Q: The target is an XRE family transcriptional regulator from Dermacoccus. Its sequence: MTPIVDEPCAATAGYPQRMPRPSRPQPYALSADWPHAPSSDPAGEAARLLALNLAAAIRGRSARSVEAATGIDHTVIGKILNGKTWADLATITRLENAFDCDLWPTRSQRRNG
The starting binder is an antibody Fv, numbered sequentially along each chain: VH: QVQLVQSGAEVKKPGASVKVSCKASGYIFTLYDIHWVRQAPGQGLEWIGKIVPENGKTHFNQKFEDRATLTVDRSTSTVYMELSSLRSEDTAVYYCAKATIEGFDYWGQGTTVTVSS VL: DIQMTQSPSSLSASVGDRVTITCRTSGNIYGDLAWYQQKPGKAPKLLIYNADSLMDAVPSRFSGSGSGTDYTLTISSLQPEDFATYYCQHRNEDTATFGGGTKVEIK

Here is the predicted structure of the unmutated complex.
Amino acid sequence: MTPIVDEPCAATAGYPQRMPRPSRPQPYALSADWPHAPSSDPAGEAARLLALNLAAAIRGRSARSVEAATGIDHTVIGKILNGKTWADLATITRLENAFDCDLWPTRSQRRNG
Amino acid sequence: QVQLVQSGAEVKKPGASVKVSCKASGYIFTLYDIHWVRQAPGQGLEWIGKIVPENGKTHFNQKFEDRATLTVDRSTSTVYMELSSLRSEDTAVYYCAKATIEGFDYWGQGTTVTVSS
Amino acid sequence: DIQMTQSPSSLSASVGDRVTITCRTSGNIYGDLAWYQQKPGKAPKLLIYNADSLMDAVPSRFSGSGSGTDYTLTISSLQPEDFATYYCQHRNEDTATFGGGTKVEIK
Repeated sequence: MTPIVDEPCAATAGYPQRMPRPSRPQPYALSADWPHAPSSDPAGEAARLLALNLAAAIRGRSARSVEAATGIDHTVIGKILNGKTWADLATITRLENAFDCDLWPTRSQRRNG
Repeated sequence: QVQLVQSGAEVKKPGASVKVSCKASGYIFTLYDIHWVRQAPGQGLEWIGKIVPENGKTHFNQKFEDRATLTVDRSTSTVYMELSSLRSEDTAVYYCAKATIEGFDYWGQGTTVTVSS
Repeated sequence: DIQMTQSPSSLSASVGDRVTITCRTSGNIYGDLAWYQQKPGKAPKLLIYNADSLMDAVPSRFSGSGSGTDYTLTISSLQPEDFATYYCQHRNEDTATFGGGTKVEIK
């Protein structure tokens, strides 16, 4: 069964996009004071909480120690911590498995935060 | 703006103790270890020890284990380093530093401790 | 415990010179080594971590290399602001150790 789109195709099709889209802002730009200040953007808030949880998981370790534990390049880890990249599902999953803990926030955690 | 602000210079006599404070701001205090490093005049950097602010756990350079104490007040985001039984060779600048996986990325301004008779 | 031996303890160089500083360790540290720069009266500044990774805003004339027990810091073309003392550091989860330092002076 194919999804049915309500008749709004006509309404939206009448306004073509001529301007290139701006690049997606990096997570740190969605917080007034990364990673301290909560973000009003749901994706930005999830990225902020991920960074906080990751920071707690790696506390006291060196870059080499974290690479050995996770198999993930330390520059990727540093970018996640500093809000300079959007972590993908594979990276998040490998980090959670390596540290045996939840890093990605639940929807409830983003709401209650 | 991460900042580590240390207490002011101290002049002590041999046999006394000194307690230096390091107040952290601009980051989540409990997520990063605080290290202490000293530097005698004209000498290199010497690591003293570290404290984990979340739980107060400490580790020390064996040289200082008998005389150094690190404590934390989480309510004020402040770490304290106390060095007892001071000698003239303890004359140095004492630094606190925040540690990440890269290294000691932010340092306090340093506290000069002078031990003289 | 890992011991760190820096050499030379001091050197004199001119602006534009290529400068190489070495750090030798008593055992294999698997690239877990940092480099700091310190100018007189200032706290040290982290330049390089993980043996070869530059901190943000560190000029590209700085580079680190090495493996096992032998590590180097290279400044490809010395600038006036690079006259300072440089320290290597190794750490594990519990402890940290600094090398003895290398003072880079104007010739």
Where is the site?

A: It spans target helices and an arginine-rich loop. VH meets target Leu52, Ala56, Ile58, Arg59 and Ala63, while VL reaches Arg61, Ser62, Arg64 and His74. All structures and binding outcomes here are computed, not measured.

Q: Suppose the first step puts tyrosine in place of VH Ile101, glutamate in place of VL Gly31 and glutamine in place of VL Asp32. Would binding be poorer?

A: Yes, far poorer in the prediction. VH Ile101, in CDR-H3, originally rests against target Ile58, Ser62 and Ala63, while VL Gly31 and Asp32 hydrogen-bond to target Arg64 and Ser62. The variant has no reliable pose, so contacts cannot identify the cause.

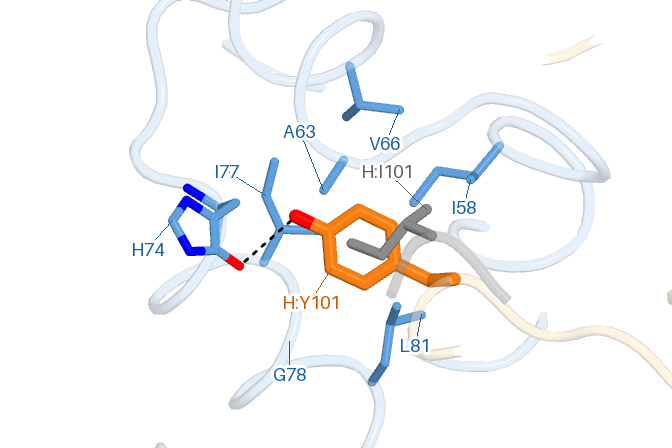
Tyrosine in place of VH Ile101 near target Ile58, Ala63 and Leu81, with the old side chain gray, the new orange and target residues blue. The close-ups each come from a single predicted structure, whose polar contacts are dashed; a bond that most other predictions lack is treated as absent in the text.

Q: Do phenylalanine in place of VL Tyr30, threonine in place of VL Asp32 and alanine in place of VL Asn50 improve binding?

A: No, predicted binding is far worse. The changes remove side chains that hydrogen-bond to target Ser62, Arg64 and His74. That may matter, but the variant cannot be placed with confidence.

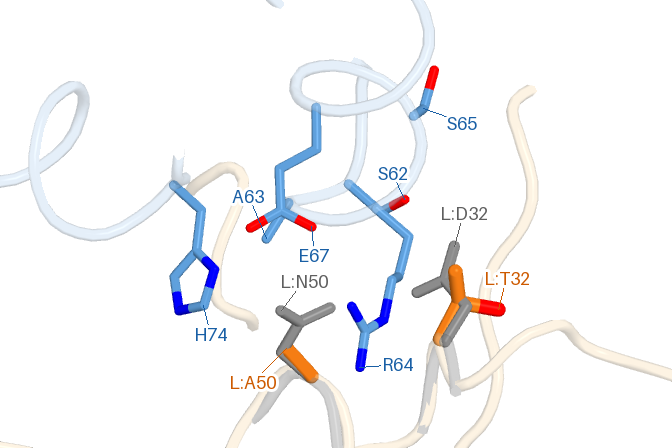
Alanine in place of VL Asn50 and threonine in place of VL Asp32, overlaid on the earlier pose near target Ser62, Arg64 and His74.

Q: Are phenylalanine in place of VH Leu31, leucine in place of VH Glu54 and leucine in place of VL Glu93 worthwhile?

A: Probably not; binding is predicted to fall sharply. The glutamates form salt bridges with target Arg59 and Arg61, which leucine cannot do, and VH Leu31 sits against target Ala56. No dependable pose emerges to separate the effects.

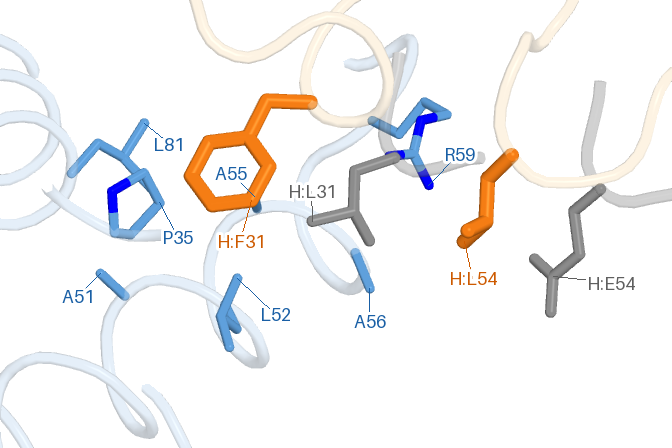
Phenylalanine in place of VH Leu31 and leucine in place of VH Glu54, near target Leu52, Ala56 and Arg59.

Q: How would you classify aspartate in place of VL Gly31, phenylalanine in place of VL Asn50 and aspartate in place of VL Glu93: enhancing, neutral or detrimental?

A: Enhancing for predicted affinity, and all three carry forward. VL Phe50 gives up asparagine's hydrogen bonds but lies against target Ala63, Arg64, His74 and now Glu67. The shorter VL Asp93 trades a salt bridge with target Arg61 for hydrogen bonds to Ser62 and Ser65. VL Asp31 loses glycine's backbone bond to target Arg64.

Elsewhere, VL Asp56 gains a salt bridge to target Lys84, while VH Thr30 and Ile101 lose backbone bonds. Broader packing and a better polar fit may outweigh the losses, though no change is isolated.

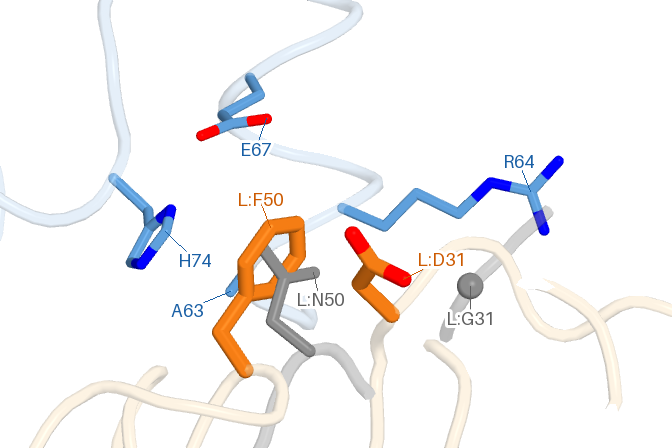
Phenylalanine in place of VL Asn50 and aspartate in place of VL Gly31, near target Ala63, Arg64, Glu67 and His74.

Q: Suppose that design has valine in place of VH Tyr27, arginine in place of VL Tyr30 and asparagine in place of VL Asp93. Would it bind less well?

A: Yes, it is expected to bind far less well, and its placement is uncertain. VL Tyr30 leans on target Arg64, where another arginine could be repelled, and VL Asn93 removes a negative charge beside target Arg61. VH Tyr27 only grazes target His36 beforehand.

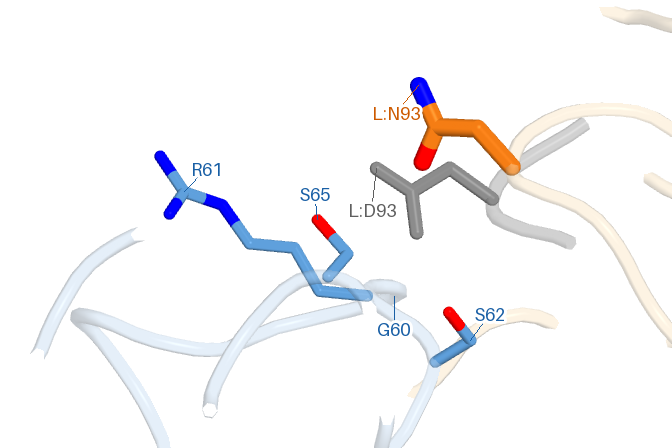
Asparagine in place of VL Asp93, overlaid on the earlier pose near target Arg61, Ser62 and Ser65.

Q: Does binding improve with tyrosine in place of VH Ile28, phenylalanine in place of VH Ile101 and aspartate in place of VL Tyr30?

A: Yes, predicted binding rises, making this the best design so far. VH Phe101 keeps isoleucine's contacts with target Ile58, Ile77 and Leu81 and adds Ala63, Val66, His74 and Gly78, suggesting that the ring better fills a largely hydrophobic pocket. VH Tyr28 stays on target Leu52 and hydrogen-bonds to Arg48. VL Asp30 only brushes target Arg64 here, and VL Asp32 loses its bond to target Ser62. Credit belongs to the combination.

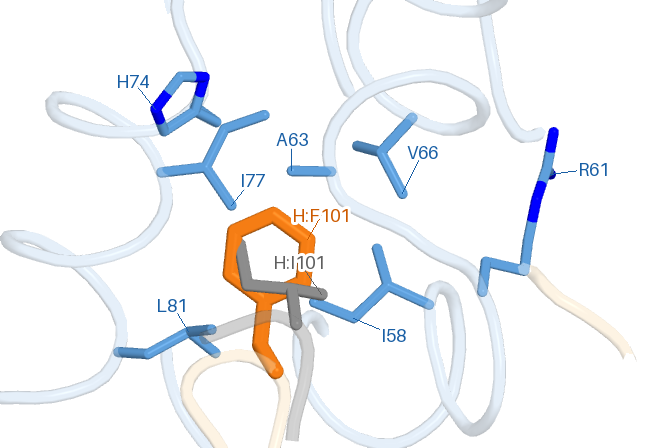
Phenylalanine in place of VH Ile101, among target Ile58, Ala63, Val66, His74, Ile77 and Leu81.

Q: What about methionine in place of VH Glu102? Is it worth it?

A: Probably, yes. A gain is predicted, and the change is kept. This CDR-H3 position exchanges a hydrogen bond to target Asn82 for packing against Leu81, and VL Tyr49 takes over bonding to that asparagine. A flexible, nonpolar side chain plausibly suits the pocket's edge better than a charged one.

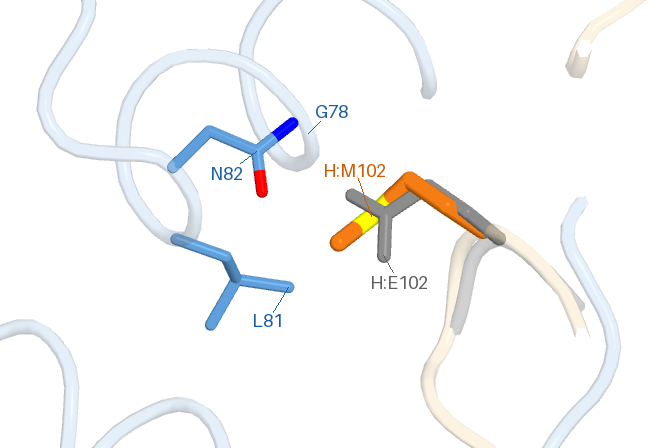
Methionine in place of VH Glu102, near target Gly78, Leu81 and Asn82.

Q: Is isoleucine in place of VH Leu31 enhancing, neutral or detrimental?

A: Neutral in the prediction, so leucine stays. Contact shifts from target Leu52 and Ala56 to Ala55 and Ala56, and VH Thr30 and Glu54 lose some contact with target Arg59. This helix face seems to accept either hydrophobic shape.

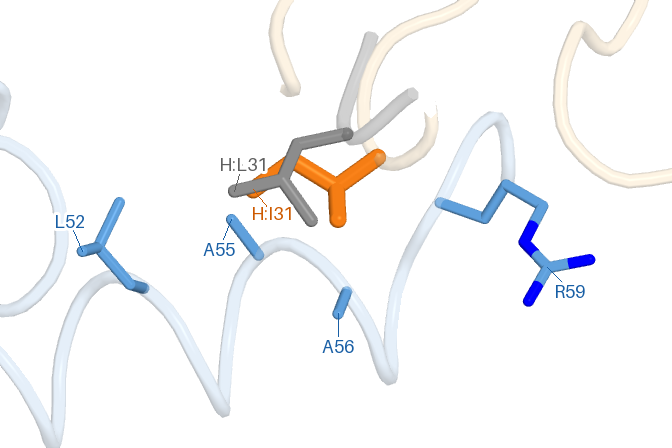
Isoleucine in place of VH Leu31, near target Leu52, Ala55 and Ala56.

Q: Would threonine in place of VH Tyr28 make a poorer binder?

A: No, it is modelled as about equally good, and is not kept. Tyrosine's contacts with target His36, Arg48 and Leu52 vanish. However, VH Tyr32 reaches target His36 and VH Asp33 forms a salt bridge with target Arg59, which may compensate.

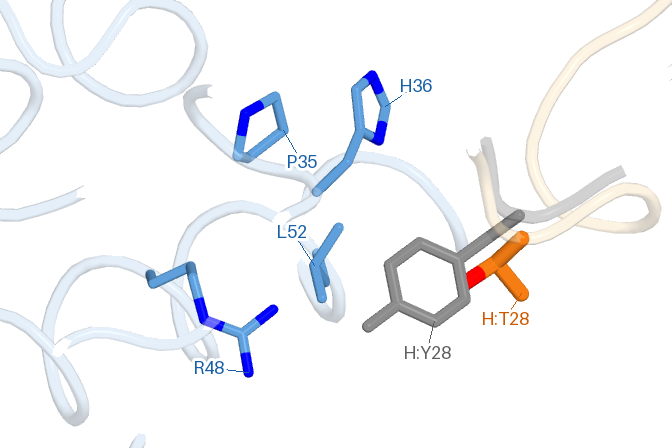
Threonine in place of VH Tyr28, near target His36, Arg48 and Leu52.

Q: Do asparagine in place of VH Tyr27, tryptophan in place of VH Tyr28 and phenylalanine in place of VH Tyr32 strengthen binding?

A: No, computed binding is much weaker. VH Asn27 loses target His36, while VH Trp28 keeps it but loses target Arg48 and Leu52. VH Phe32 still meets target Ala55. VH Leu31 also comes off target Leu52 and Ala56, suggesting that CDR-H1 as a whole sits less well.

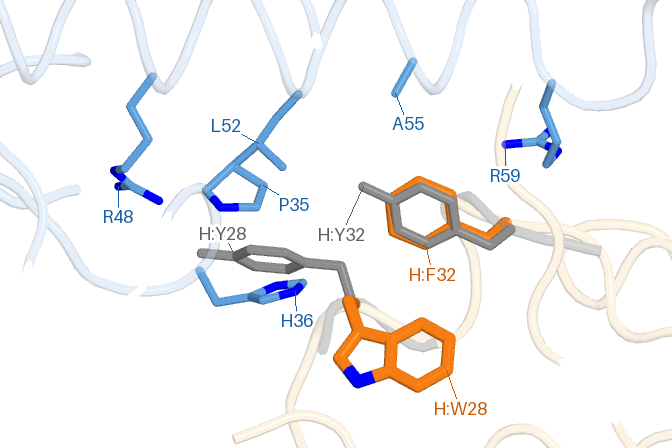
Phenylalanine in place of VH Tyr32 and tryptophan in place of VH Tyr28, near target His36, Arg48, Leu52 and Ala55.

Q: Is it worth putting glycine in place of VH Tyr28, arginine in place of VH Tyr32 and glycine in place of VH Asp33?

A: Probably not; a large loss is predicted, with no trustworthy pose. The rings covering target His36, Leu52 and Ala55 disappear, as does an acid near target Arg59. The glycines might also loosen the loop.

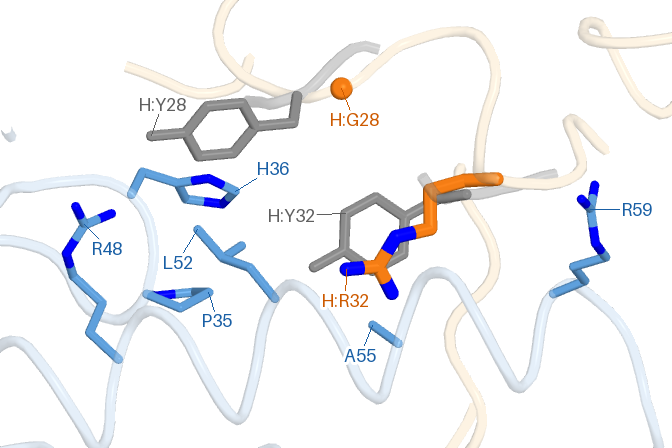
Arginine in place of VH Tyr32 and glycine in place of VH Tyr28, near target His36, Leu52, Ala55 and Arg59.

Q: How would you classify aspartate in place of VL Asn92?

A: Neutral for predicted affinity, and not carried forward. Either residue merely skims target Ser62, so the added charge apparently finds little to engage.

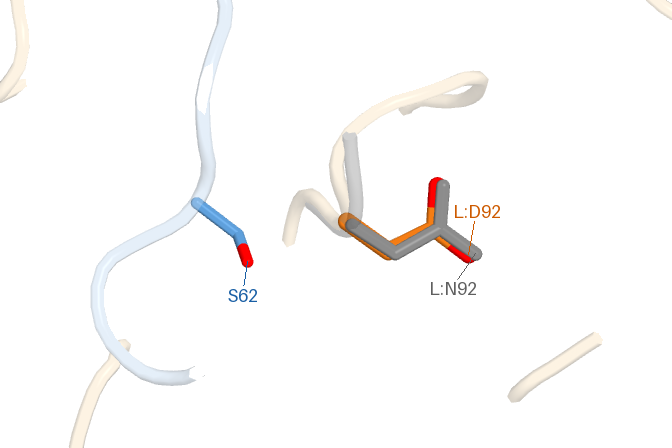
Aspartate in place of VL Asn92, beside target Ser62.

Q: Suppose a step puts serine in place of VH Gly26, valine in place of VH Tyr27 and alanine in place of VH Thr30. Would binding suffer?

A: Yes, a steep drop is predicted. VH Ser26 stays marginal, VH Val27 loses target His36, and VH Ala30 loses the backbone bond to target Arg59. VH Met102 also leaves target Leu81 and VL contacts rearrange, so the disturbance appears to spread beyond CDR-H1.

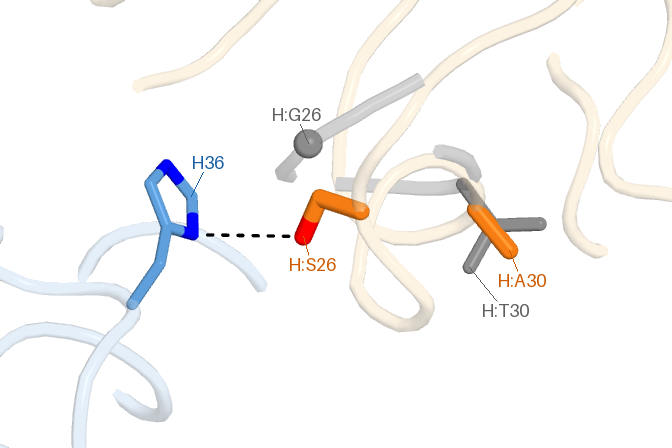
Alanine in place of VH Thr30 and serine in place of VH Gly26, with target His36.

Q: Is binding better with glycine in place of VH Thr30, leucine in place of VH Phe101 and aspartate in place of VL Tyr49?

A: No, it is predicted to be far worse. VH Leu101 retains only target Ala63 and Leu81, probably underfilling the pocket. The other changed positions lose their hydrogen bonds to target Arg59 and Asn82, and VH Met102 slips off target Leu81, so the blame may be shared.

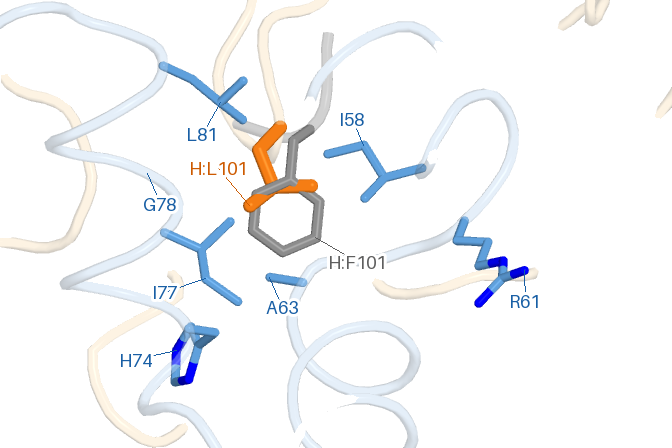
Leucine in place of VH Phe101, among target Ile58, Ala63, His74, Ile77 and Leu81.

Q: Would phenylalanine in place of VH Met102, valine in place of VL Asp30 and histidine in place of VL Asp32 pay off?

A: Probably not; binding is expected to fall. As now modelled, the best design so far has a salt bridge from VL Asp30 to target Arg64 and a hydrogen bond from VL Asp32 to the target Ala63 backbone. Both disappear, which may outweigh the wider reach of VH Phe102 across target Gly78, Leu81 and Asn82.

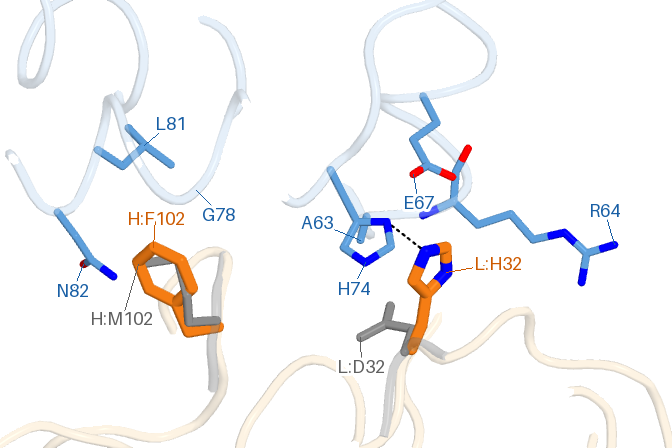
Histidine in place of VL Asp32 and phenylalanine in place of VH Met102, near target Ala63, Arg64, Leu81 and Asn82.

Q: Are asparagine in place of VH Asp33, tyrosine in place of VL Asp30 and serine in place of VL Asp32 together enhancing, neutral or detrimental?

A: Strongly detrimental in the prediction. VL Tyr30 touches target Arg64 without the salt bridge, VL Ser32 loses target Ala63, and VH Asn33 remains peripheral. Removing acids beside an arginine-rich loop is a plausible cause, although several VH contacts also shift.

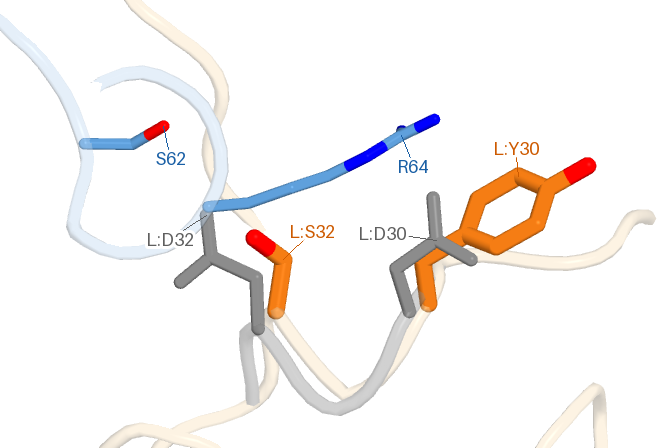
Serine in place of VL Asp32 and tyrosine in place of VL Asp30 near target Ser62 and Arg64, with the old binder overlaid on the new pose.

Q: Imagine leucine in place of VH Thr30, arginine in place of VH Leu31 and aspartate in place of VH Glu54. Would the binder be poorer?

A: Yes, it is predicted to be poorer. The backbone bond and salt bridge to target Arg59 survive, though VH Asp54 lacks glutamate's packing. VH Arg31 keeps target Leu52 and Ala56 and adds a hydrogen bond to the Leu52 backbone. The contacts do not readily explain the decline.

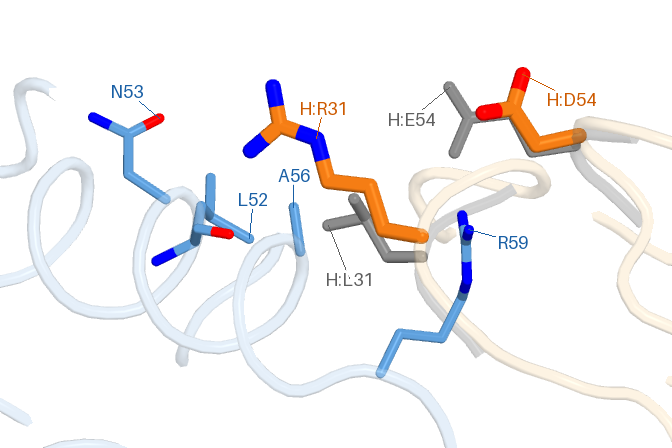
Arginine in place of VH Leu31 and aspartate in place of VH Glu54, near target Leu52, Ala56 and Arg59.

Q: Does aspartate in place of VH Thr30 improve binding?

A: No, predicted binding stays about the same, and threonine remains. Both residues bond to target Arg59 through their backbone, which may explain the tolerance.

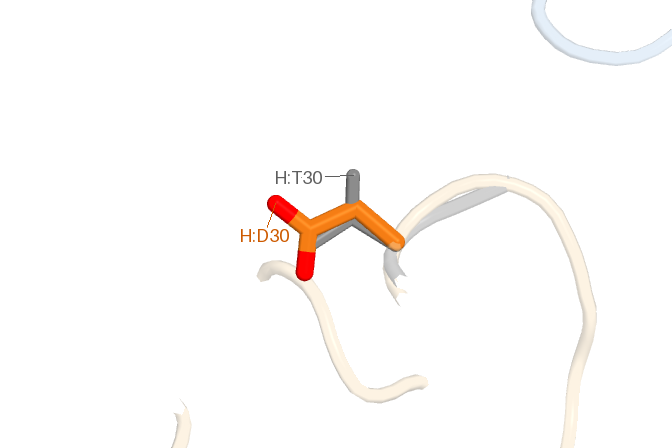
Aspartate in place of VH Thr30, with no target residue close enough to be drawn.

Q: Which design is best overall?

A: The one reached with methionine in place of VH Glu102. It also carries VH Tyr28 and Phe101 and VL Asp30, Asp31, Phe50 and Asp93. It has a confidently modelled interface and is predicted to bind far better than the start.
Its sequence: VH: QVQLVQSGAEVKKPGASVKVSCKASGYYFTLYDIHWVRQAPGQGLEWIGKIVPENGKTHFNQKFEDRATLTVDRSTSTVYMELSSLRSEDTAVYYCAKATFMGFDYWGQGTTVTVSS VL: DIQMTQSPSSLSASVGDRVTITCRTSGNIDDDLAWYQQKPGKAPKLLIYFADSLMDAVPSRFSGSGSGTDYTLTISSLQPEDFATYYCQHRNDDTATFGGGTKVEIK

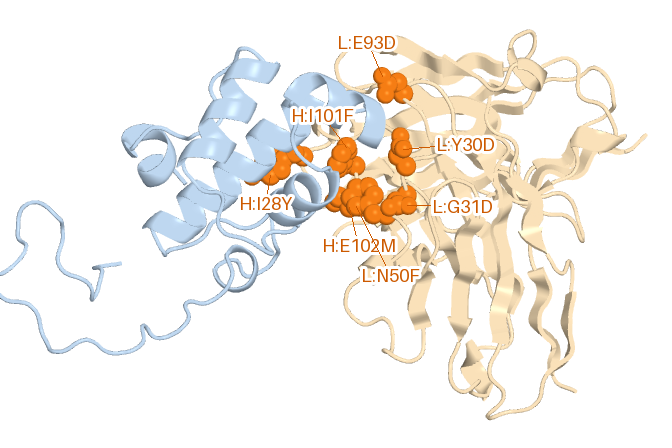
The whole final complex, with the target pale blue, the binder pale orange and side chains differing from the start as orange spheres.

Q: What does this target want from a binder?

A: The predictions favor phenylalanine at VH 101, in the pocket around target Ile58, Val66, Ile77 and Leu81, with methionine beside it at VH 102, the only change shown to help by itself. They favor acids along the target's Arg59 to Arg64 stretch, supplied by VH Glu54 and VL Asp30, Asp32 and Asp93. Around these, VL Phe50 covers target His74, VL Tyr49 bonds to target Asn82, and VH Tyr27 and a hydrophobic VH 31 meet target His36 and Ala56, respectively.

Single changes at VH 28, 30 and 31 and VL 92 appear tolerated. The predictions disfavor combinations that strip those acids, shrink VH 101 or extensively rework CDR-H1, although each change's share in those losses remains uncertain.